# Minibinder mutations against an Actinomycetes kinase

The target is a kinase from Actinomycetes.

Target sequence: MTLVVMSGLPGSGKSTVASALARGLGCAVVSVDTVERGLHDAGVDPTQPLGLAAYAVANRVVAVQLALGHSVVADAVNAHPDARRAWLDLAQEHGHEVVVLEVRCSDEALHRGRLESRGHELRVVPWERVQDLRASWTPWPVPTTVIDTTDPLTADEAARIVLAQLTG

Starting binder sequence: MTEFQRSLKEMKEILRQFLKDNPEVDPDTMTLSEAHKAAGPDVGRLAQFIFVDDEEFQGLLRRLRA

The predicted pose of the binder on its target:
């Protein structure tokens, strides 16, 4: 059973890959962005650190899947080492395999266009912020597989990438 | 759970020192990108992890300055 951890810049197509992978593996996606929206819609005070709260909630929801022996896809930017460590520790605590997929869009104009066309969602991230994150992006402390979303993936292609990582 | 609480405590400590060292900073207008540039990328990444947007960030800055 596998915890698949998505990582990548806002607008990189990470959620699209996560969805395709979950369909190919037949498992759930737990998205930090979805949790953030839920907290906000439930009336949680917007001056509270909702980003951190959403990671904490998503971690707890993923833990239930792992305790049931289910594979699961955790979908988040995961730029900070603390966020990364939390997922890795969770997989280790449950004896699950972990696969980290780093998603990027190598076509910069396409990447910016995707980011800017997302509408006014709860987490609005200007292109400057994406550039800051890219410039300061650090390596994961475990091996990762890079996925480039300049071309879209099918569910079967996404599932094969994960299976190759496990056998690799 | 303690890892997330530790991250928030660390951010508060960093931002308190930053505000002390930079009394000209306006808590009502400072952005996450400006914090990245002024306080460094480690602070920027931690702030991006903790906060959804600039408004949440500014809310904490106001409380720490007060």
């Amino acid at each position: 059973m596998t915890l698949v951890v998505m990582s990548g810049l806002p607008g990189s197509g990470k959620s699209t890959v996560a969805s395709a992978l979950a369909r190919g593996l037949g498992c759930a996606v737990v998205s930090v962005d979805t949790v953030e929206r839920g907290l906000h819609d439930a009336g949680v005070d917007p001056t509270q650190p909702l980003g951190l709260a959403a990671y904490a909630v998503a971690n707890r929801v993923v833990a239930v899947q792992l305790a049931l022996g289910h594979s699961v896809v955790a979908d988040a930017v995961n730029a900070h080492p603390d966020a990364r460590r939390a997922w890795l520790d969770l997989a280790q605590e449950h004896g699950h395999e972990v696969v980290v997929l780093e998603v990027r869009c190598s076509d910069e104009a396409l990447h910016r266009g995707r980011l800017e066309s997302r509408g006014h969602e709860l987490r609005v991230v200007p292109w400057e912020r994406v550039q800051d994150l890219r410039a300061s992006w650090t390596p994961w402390p475990v091996p990762t597989t890079v996925i480039d979303t300049t071309d879209p993936l099918t569910a079967d292609e996404a599932a094969r990438i994960v299976l190759a990582q496990l056998t690799g | 759970m303690t890892e997330f609480q530790r991250s928030l405590k660390e951010m508060k400590e960093i931002l308190r020192q930053f505000l002390k060292d930079n009394p000209e900073v306006d808590p009502d207008t400072m952005t996450l990108s400006e914090a990245h540039k002024a306080a460094g990328p480690d602070v920027g990444r931690l702030a991006q992890f903790i906060f959804v947007d600039d408004e949440e960030f500014q809310g904490l800055l106001r409380r720490l300055r007060a």

All structures and changes in binding described here are computed predictions, unconfirmed by measurement.

## 1. R63A

The binder's Arg63, in helix 4, only grazes the target's Thr47. Is predicted binding better after R63A?

Not better; it is about unchanged, and the starting design remains the incumbent. Ala63 makes no lasting contact, but there was apparently little to lose.

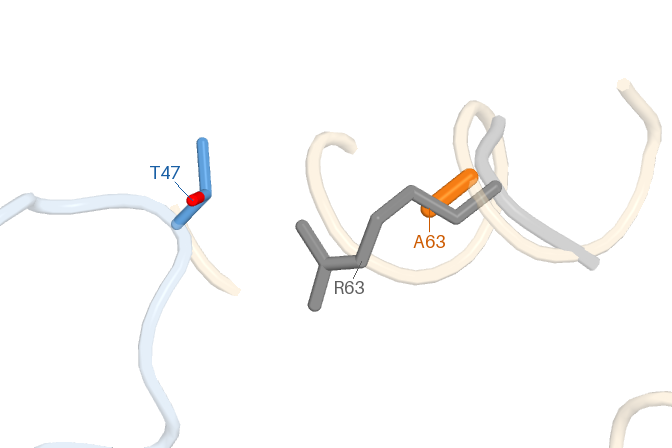
R63A beside target Thr47, with the old side chain gray, the new one orange and the target blue. Only one of the repeated predictions is pictured each time, with dashes for its possible hydrogen bonds; the text counts only contacts that most of the models share.

## 2. E56Q

Glu56, in binder helix 4, rests against the target's Pro49 and Leu50 and hydrogen-bonds to the Leu50 backbone. Is E56Q good or bad for binding?

Good, by prediction, so it is kept. Gln56 retains the Leu50 contacts, trades Pro49 for Gln48, and hydrogen-bonds to target Glu36 and the Gly51 backbone. An amide probably suits this spot because it can donate hydrogen bonds to an acid that glutamate would repel. Nearby, binder Glu55 now meets target Pro46, and binder Arg63 bonds to the Thr47 backbone.

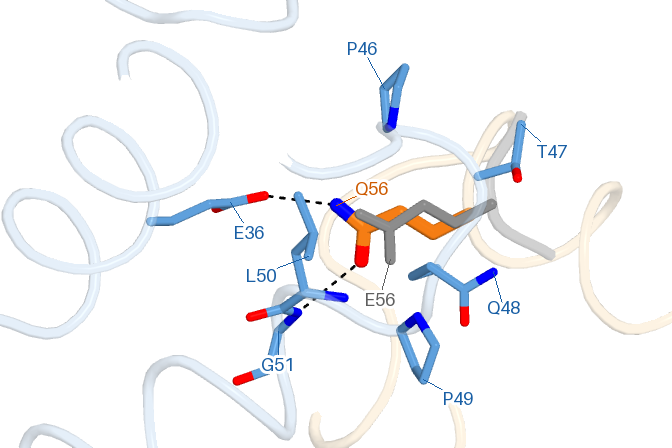
E56Q among target Glu36, Gln48, Leu50 and Gly51.

## 3. F4I

Phe4, in binder helix 1, nestles among the target's Leu52, Tyr55, Ala56, Asn59 and Ala86. What is the expected effect of F4I?

It is expected to diminish binding, so the incumbent stays. The variant cannot be placed reliably on the target. Plausibly, a short, branched side chain fills this largely hydrophobic patch poorly.

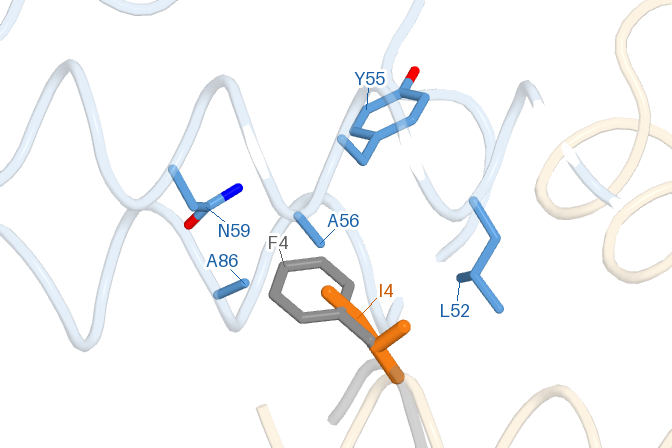
F4I with target Leu52, Tyr55, Ala56, Asn59 and Ala86.

## 4. F4L/R45N

Binder Phe4 occupies that patch, while Arg45 in helix 3 touches target His80 and hydrogen-bonds to the Ser136 backbone. If we introduce F4L/R45N, does binding go down?

Yes, predicted binding drops sharply, and both mutations are discarded. No dependable structure emerges. Losing the ring, the hydrogen bond or both could be responsible.

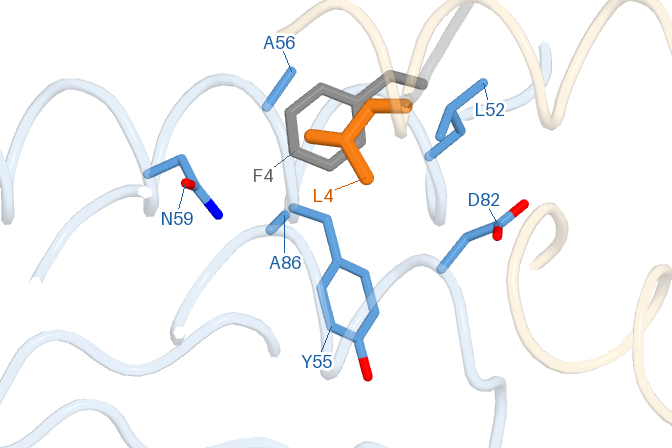
F4L with target Leu52, Tyr55, Asn59 and Asp82.

## 5. E3I

Glu3, in binder helix 1, lies near the target's Asp82 and Asp89. Is predicted binding better after E3I?

Much better, and this variant becomes the incumbent. Ile3 lies against target Asp82, Arg85 and Ala86. The likely benefit is relief from repulsion between acids, together with added packing along the target helix.

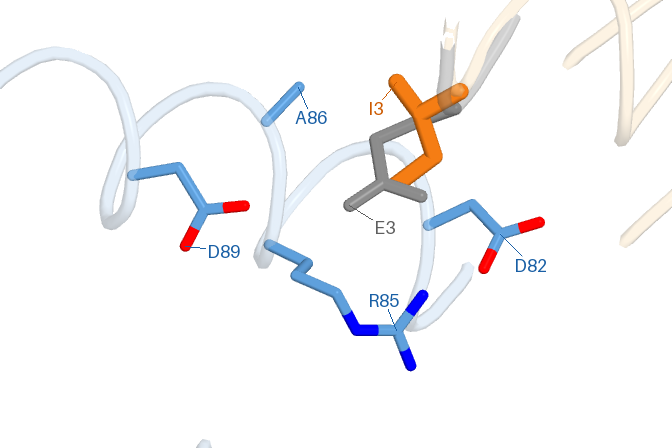
E3I beside target Asp82, Arg85, Ala86 and Asp89.

## 6. R63N

Binder Arg63 now hydrogen-bonds to both the backbone and side chain of target Thr47. Is R63N good or bad for binding?

Very bad, by prediction, so arginine stays. Asn63 has no stable contact, and binder Gln56 loses its bond to target Gly51. Unlike in step 1, the arginine has bonds to lose, and asparagine is probably too short to replace them.

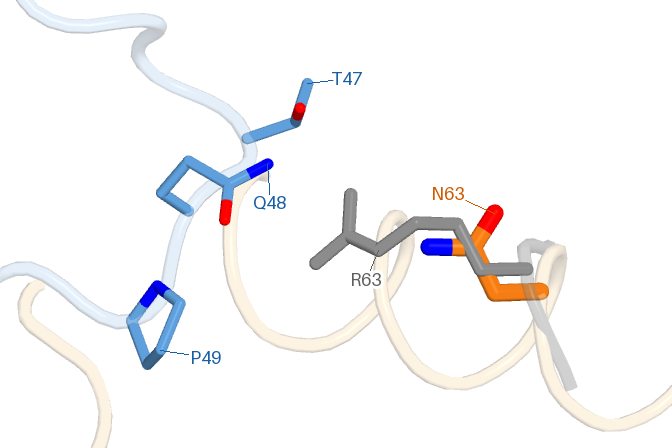
R63N near target Thr47, Gln48 and Pro49.

## 7. R16E/I50V

Binder Arg16, in helix 1, has no persistent target contact. Ile50, in helix 3, touches target Leu52 and forms backbone-to-backbone hydrogen bonds with Gly51 and Leu52. What should we expect from R16E/I50V?

Weaker binding is expected, so neither is kept. Val50 preserves the backbone bonds but loses the Leu52 packing, and Glu16 remains off the interface. The lost packing may matter, though an effect of the charge reversal cannot be excluded.

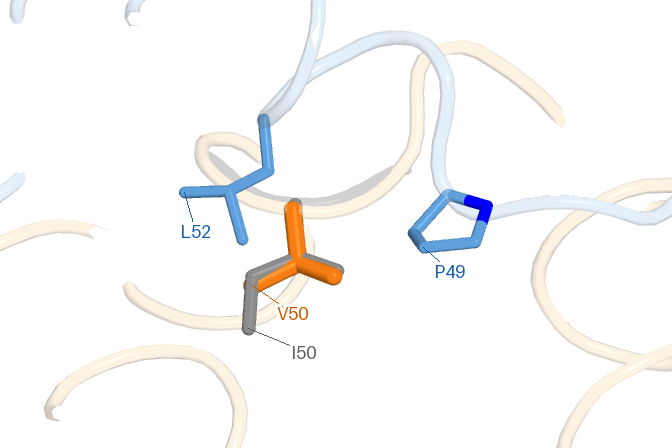
I50V beside target Pro49 and Leu52.

## 8. F4L/K37H

Binder Phe4 sits in the patch around target Tyr55, and Lys37, in binder helix 2, forms a salt bridge with target Glu128. Does binding go down with F4L/K37H?

Yes, it is predicted to fall steeply, and the incumbent stands. Leu4 no longer reaches target Asn59, His37 swaps the bridge for a hydrogen bond to target Asp132, and binder Asp53 loses its bridge to target Arg123. F4L also figures in the large loss of step 4, which makes it suspect, but it is not tested alone.

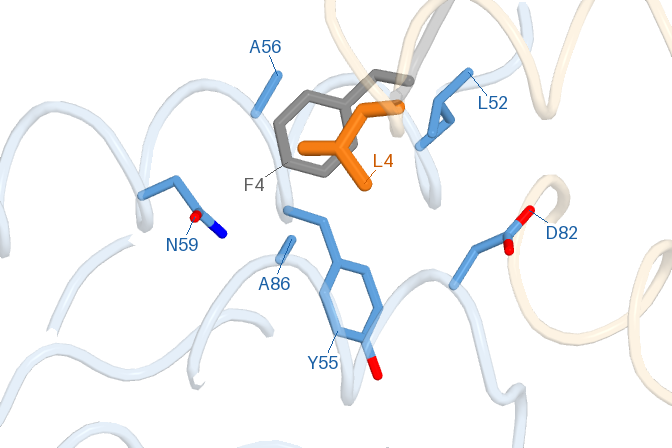
F4L among target Leu52, Tyr55, Ala56, Asn59 and Ala86.

## 9. L60M

Leu60, in binder helix 4, just brushes target Thr47. Is predicted binding better after L60M?

Better, yes, and Met60 is carried forward. It lightly touches target Thr47 and Pro49, while binder Val52 gains contact with target Arg123. These small changes do not clearly explain the gain.

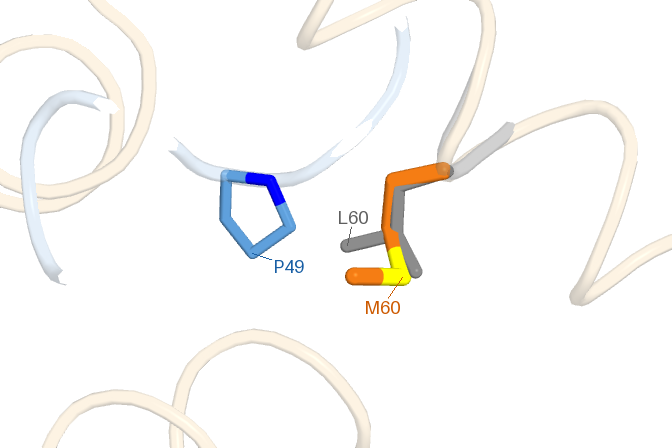
L60M near target Pro49.

## 10. F51L/V52S

In the binder's loop, Phe51 leans on target Pro49, while Val52 touches target Glu36 and Arg123 and hydrogen-bonds through its backbone to Arg129. Is F51L/V52S good or bad for binding?

Neither, by prediction, so the incumbent stays. Leu51 still meets Pro49, and Ser52 hydrogen-bonds to Glu36 and, through its backbone, Arg123. However, binder Asp53 loses its Arg123 salt bridge and sits near the like-charged Glu36, so gains and losses may cancel.

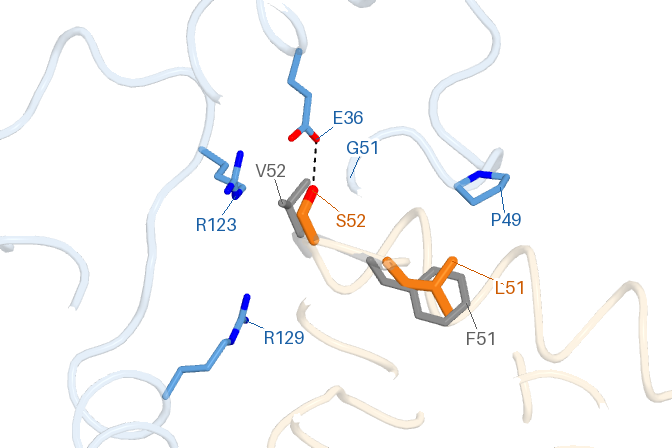
F51L/V52S with target Glu36, Pro49, Arg123 and Arg129.

## 11. F4Y

The patch touched by binder Phe4 includes the target's polar Asn59. What is the expected effect of F4Y?

Essentially none, and phenylalanine stays. Tyr4 keeps the same packing and adds a hydrogen bond to Asn59, which perhaps only repays the cost of taking the hydroxyl out of water.

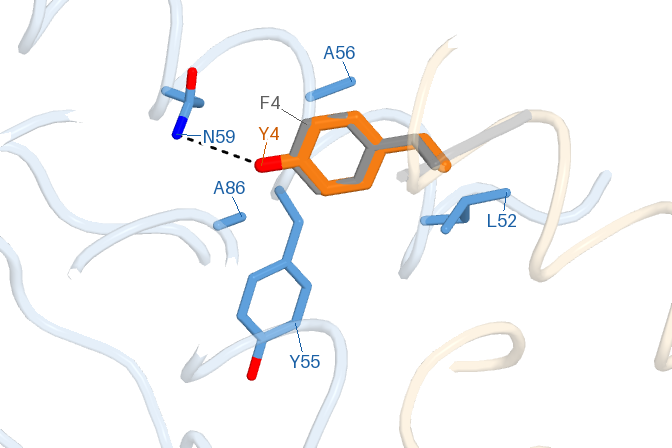
F4Y with target Leu52, Tyr55 and Asn59.

## 12. V52S/D53S

Binder Val52 contacts target Glu36, Arg123 and Arg129, and its loop neighbor Asp53 forms a salt bridge with Arg123. If we introduce V52S/D53S, does binding go down?

No, predicted binding goes up, and both serines join the incumbent. Ser52 hydrogen-bonds to Glu36 and keeps the backbone bond to Arg129, while Ser53 touches Arg123 without the bridge. Comparison with step 10 suggests that Ser52 helps when no neighboring acid crowds Glu36, but neither mutation is isolated.

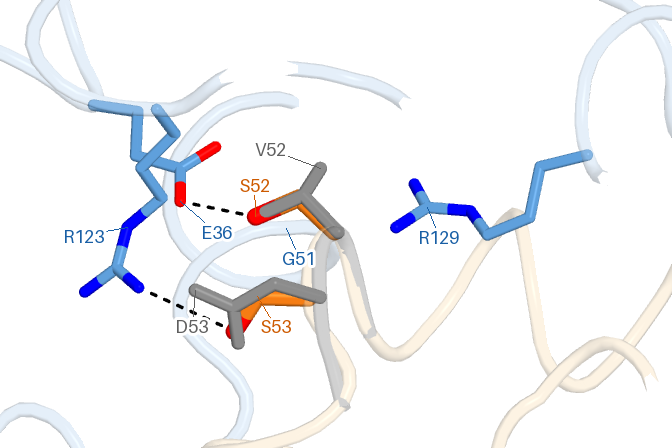
V52S/D53S with target Glu36, Arg123 and Arg129.

## 13. F4M

Binder Phe4 still touches target Leu52, Tyr55, Ala56, Asn59 and Ala86. Is predicted binding better after F4M?

No, it is about the same, and the mutation is not kept. Met4 loses only Ala86. Its flexible, unbranched chain probably follows the patch better than isoleucine or leucine can.

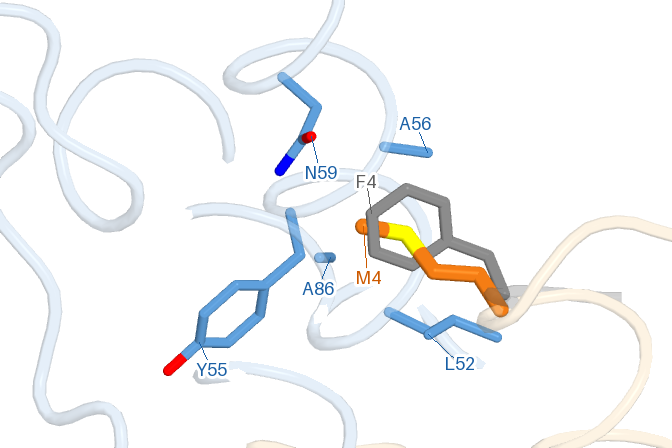
F4M with target Leu52, Tyr55, Asn59 and Ala86.

## 14. S7A

Ser7, in binder helix 1, hydrogen-bonds to target Asp82. Is S7A good or bad for binding?

Neither, by prediction, and serine remains. Ala7 merely skims Asp82, so the bond seems to contribute little, or alanine's preference for helices offsets its loss.

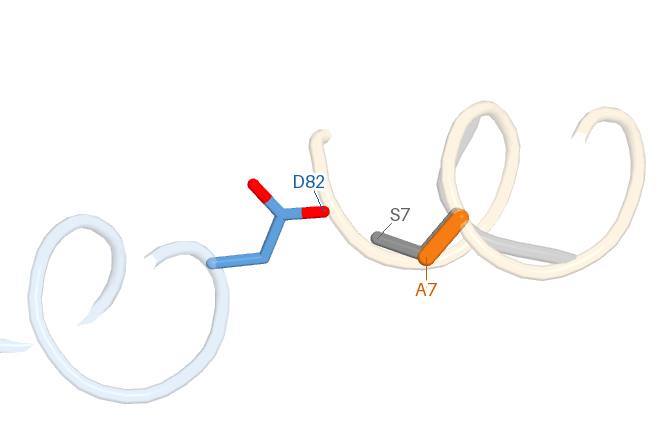
S7A beside target Asp82.

## 15. L8Y

Leu8, in binder helix 1, rests on target Leu52. What effect is expected from L8Y?

No appreciable effect, so leucine stays. Tyr8 reaches target Pro49 as well, and binder Asp54 gains a salt bridge to target Arg129. The contacts do not explain why these additions bring no benefit.

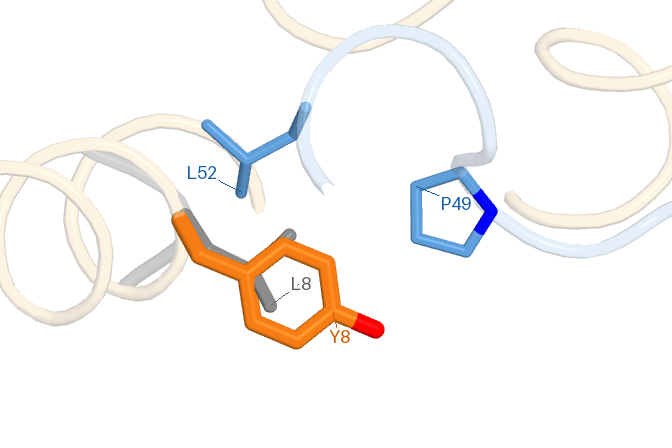
L8Y beside target Pro49 and Leu52.

## 16. D42N

Asp42, in binder helix 3, makes only glancing contact with target His80. Does binding go down with D42N?

No, it is predicted to hold steady, and the incumbent stands. Asn42 is equally peripheral, so the charge here probably matters little.

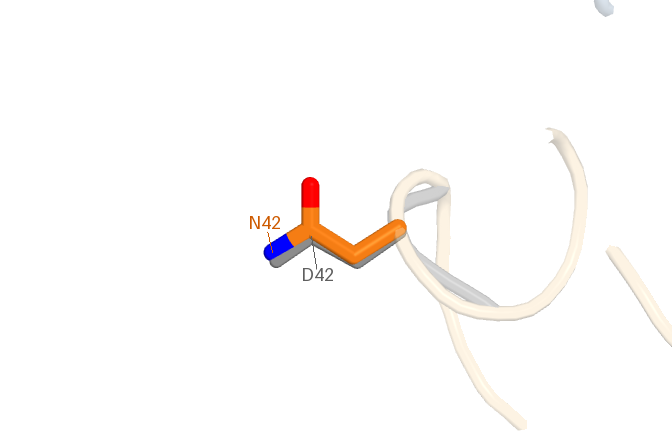
D42N, with no target residue close enough to be drawn.

## 17. R45L/I50V

Binder Arg45 hydrogen-bonds to the backbone of target Ser136. Binder Ile50 bonds through its backbone to target Gly51 and Leu52 and packs against the latter. Is predicted binding better after R45L/I50V?

Not better; it is about unchanged, and neither mutation is kept. Leu45 lies against target His80 and Ser136, while Val50 holds Leu52 but loses the Gly51 bond. Binder helix 2 gains polar contacts with target Glu128, Asp132 and Ser136, which may compensate. Valine also retains the packing it loses in step 7.

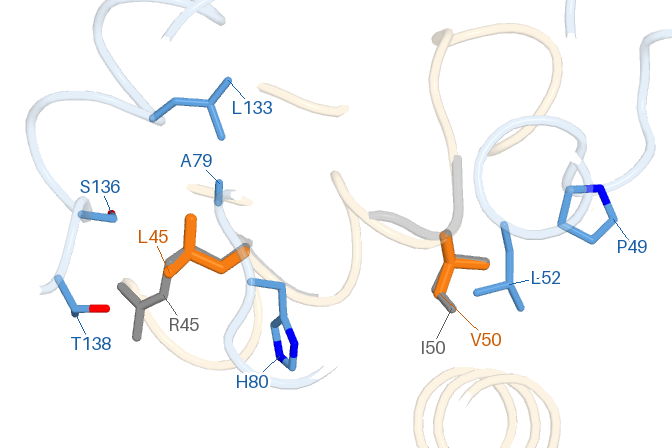
R45L/I50V with target Pro49, Leu52, His80 and Ser136.

## What this target wants from a binder

The best design is the incumbent from step 12, E3I/V52S/D53S/E56Q/L60M, which is predicted to bind far better than the start.

Final binder sequence: MTIFQRSLKEMKEILRQFLKDNPEVDPDTMTLSEAHKAAGPDVGRLAQFIFSSDEQFQGMLRRLRA

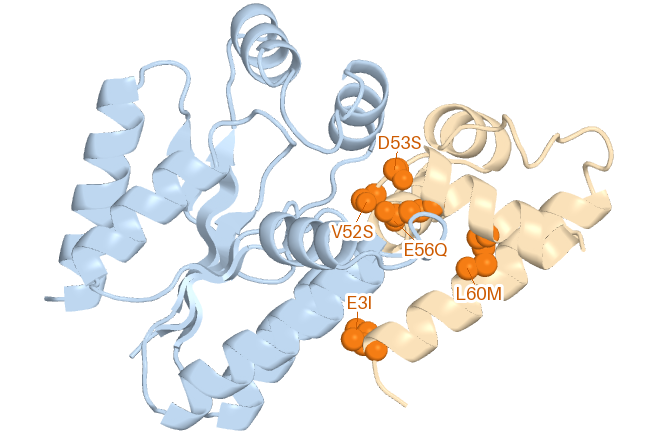
The final complex, with the target pale blue, the binder pale orange and side chains that differ from the start as orange spheres.

In binder helix 1, the predictions favor a hydrophobic isoleucine at position 3, beside the target's Asp82. At position 4 they favor an aromatic ring or methionine across the patch formed by target Leu52 and Tyr55. Binder Phe49 and Ile50 also pack against Leu52, and the backbone at 50 hydrogen-bonds to the target's.

Around target Glu36, they favor neutral hydrogen-bond donors: glutamine at binder position 56, and serine at 52 paired with serine at 53. In helix 4 they prefer methionine at 60, for unclear reasons, and a long arginine at 63 once it engages target Thr47.

They disfavor acids at binder positions 3 and 56, isoleucine and probably leucine at 4, and shortening an engaged Arg63. The mutations tried at 7, 8 and 42 make little predicted difference, and an added contact does not by itself improve predicted binding.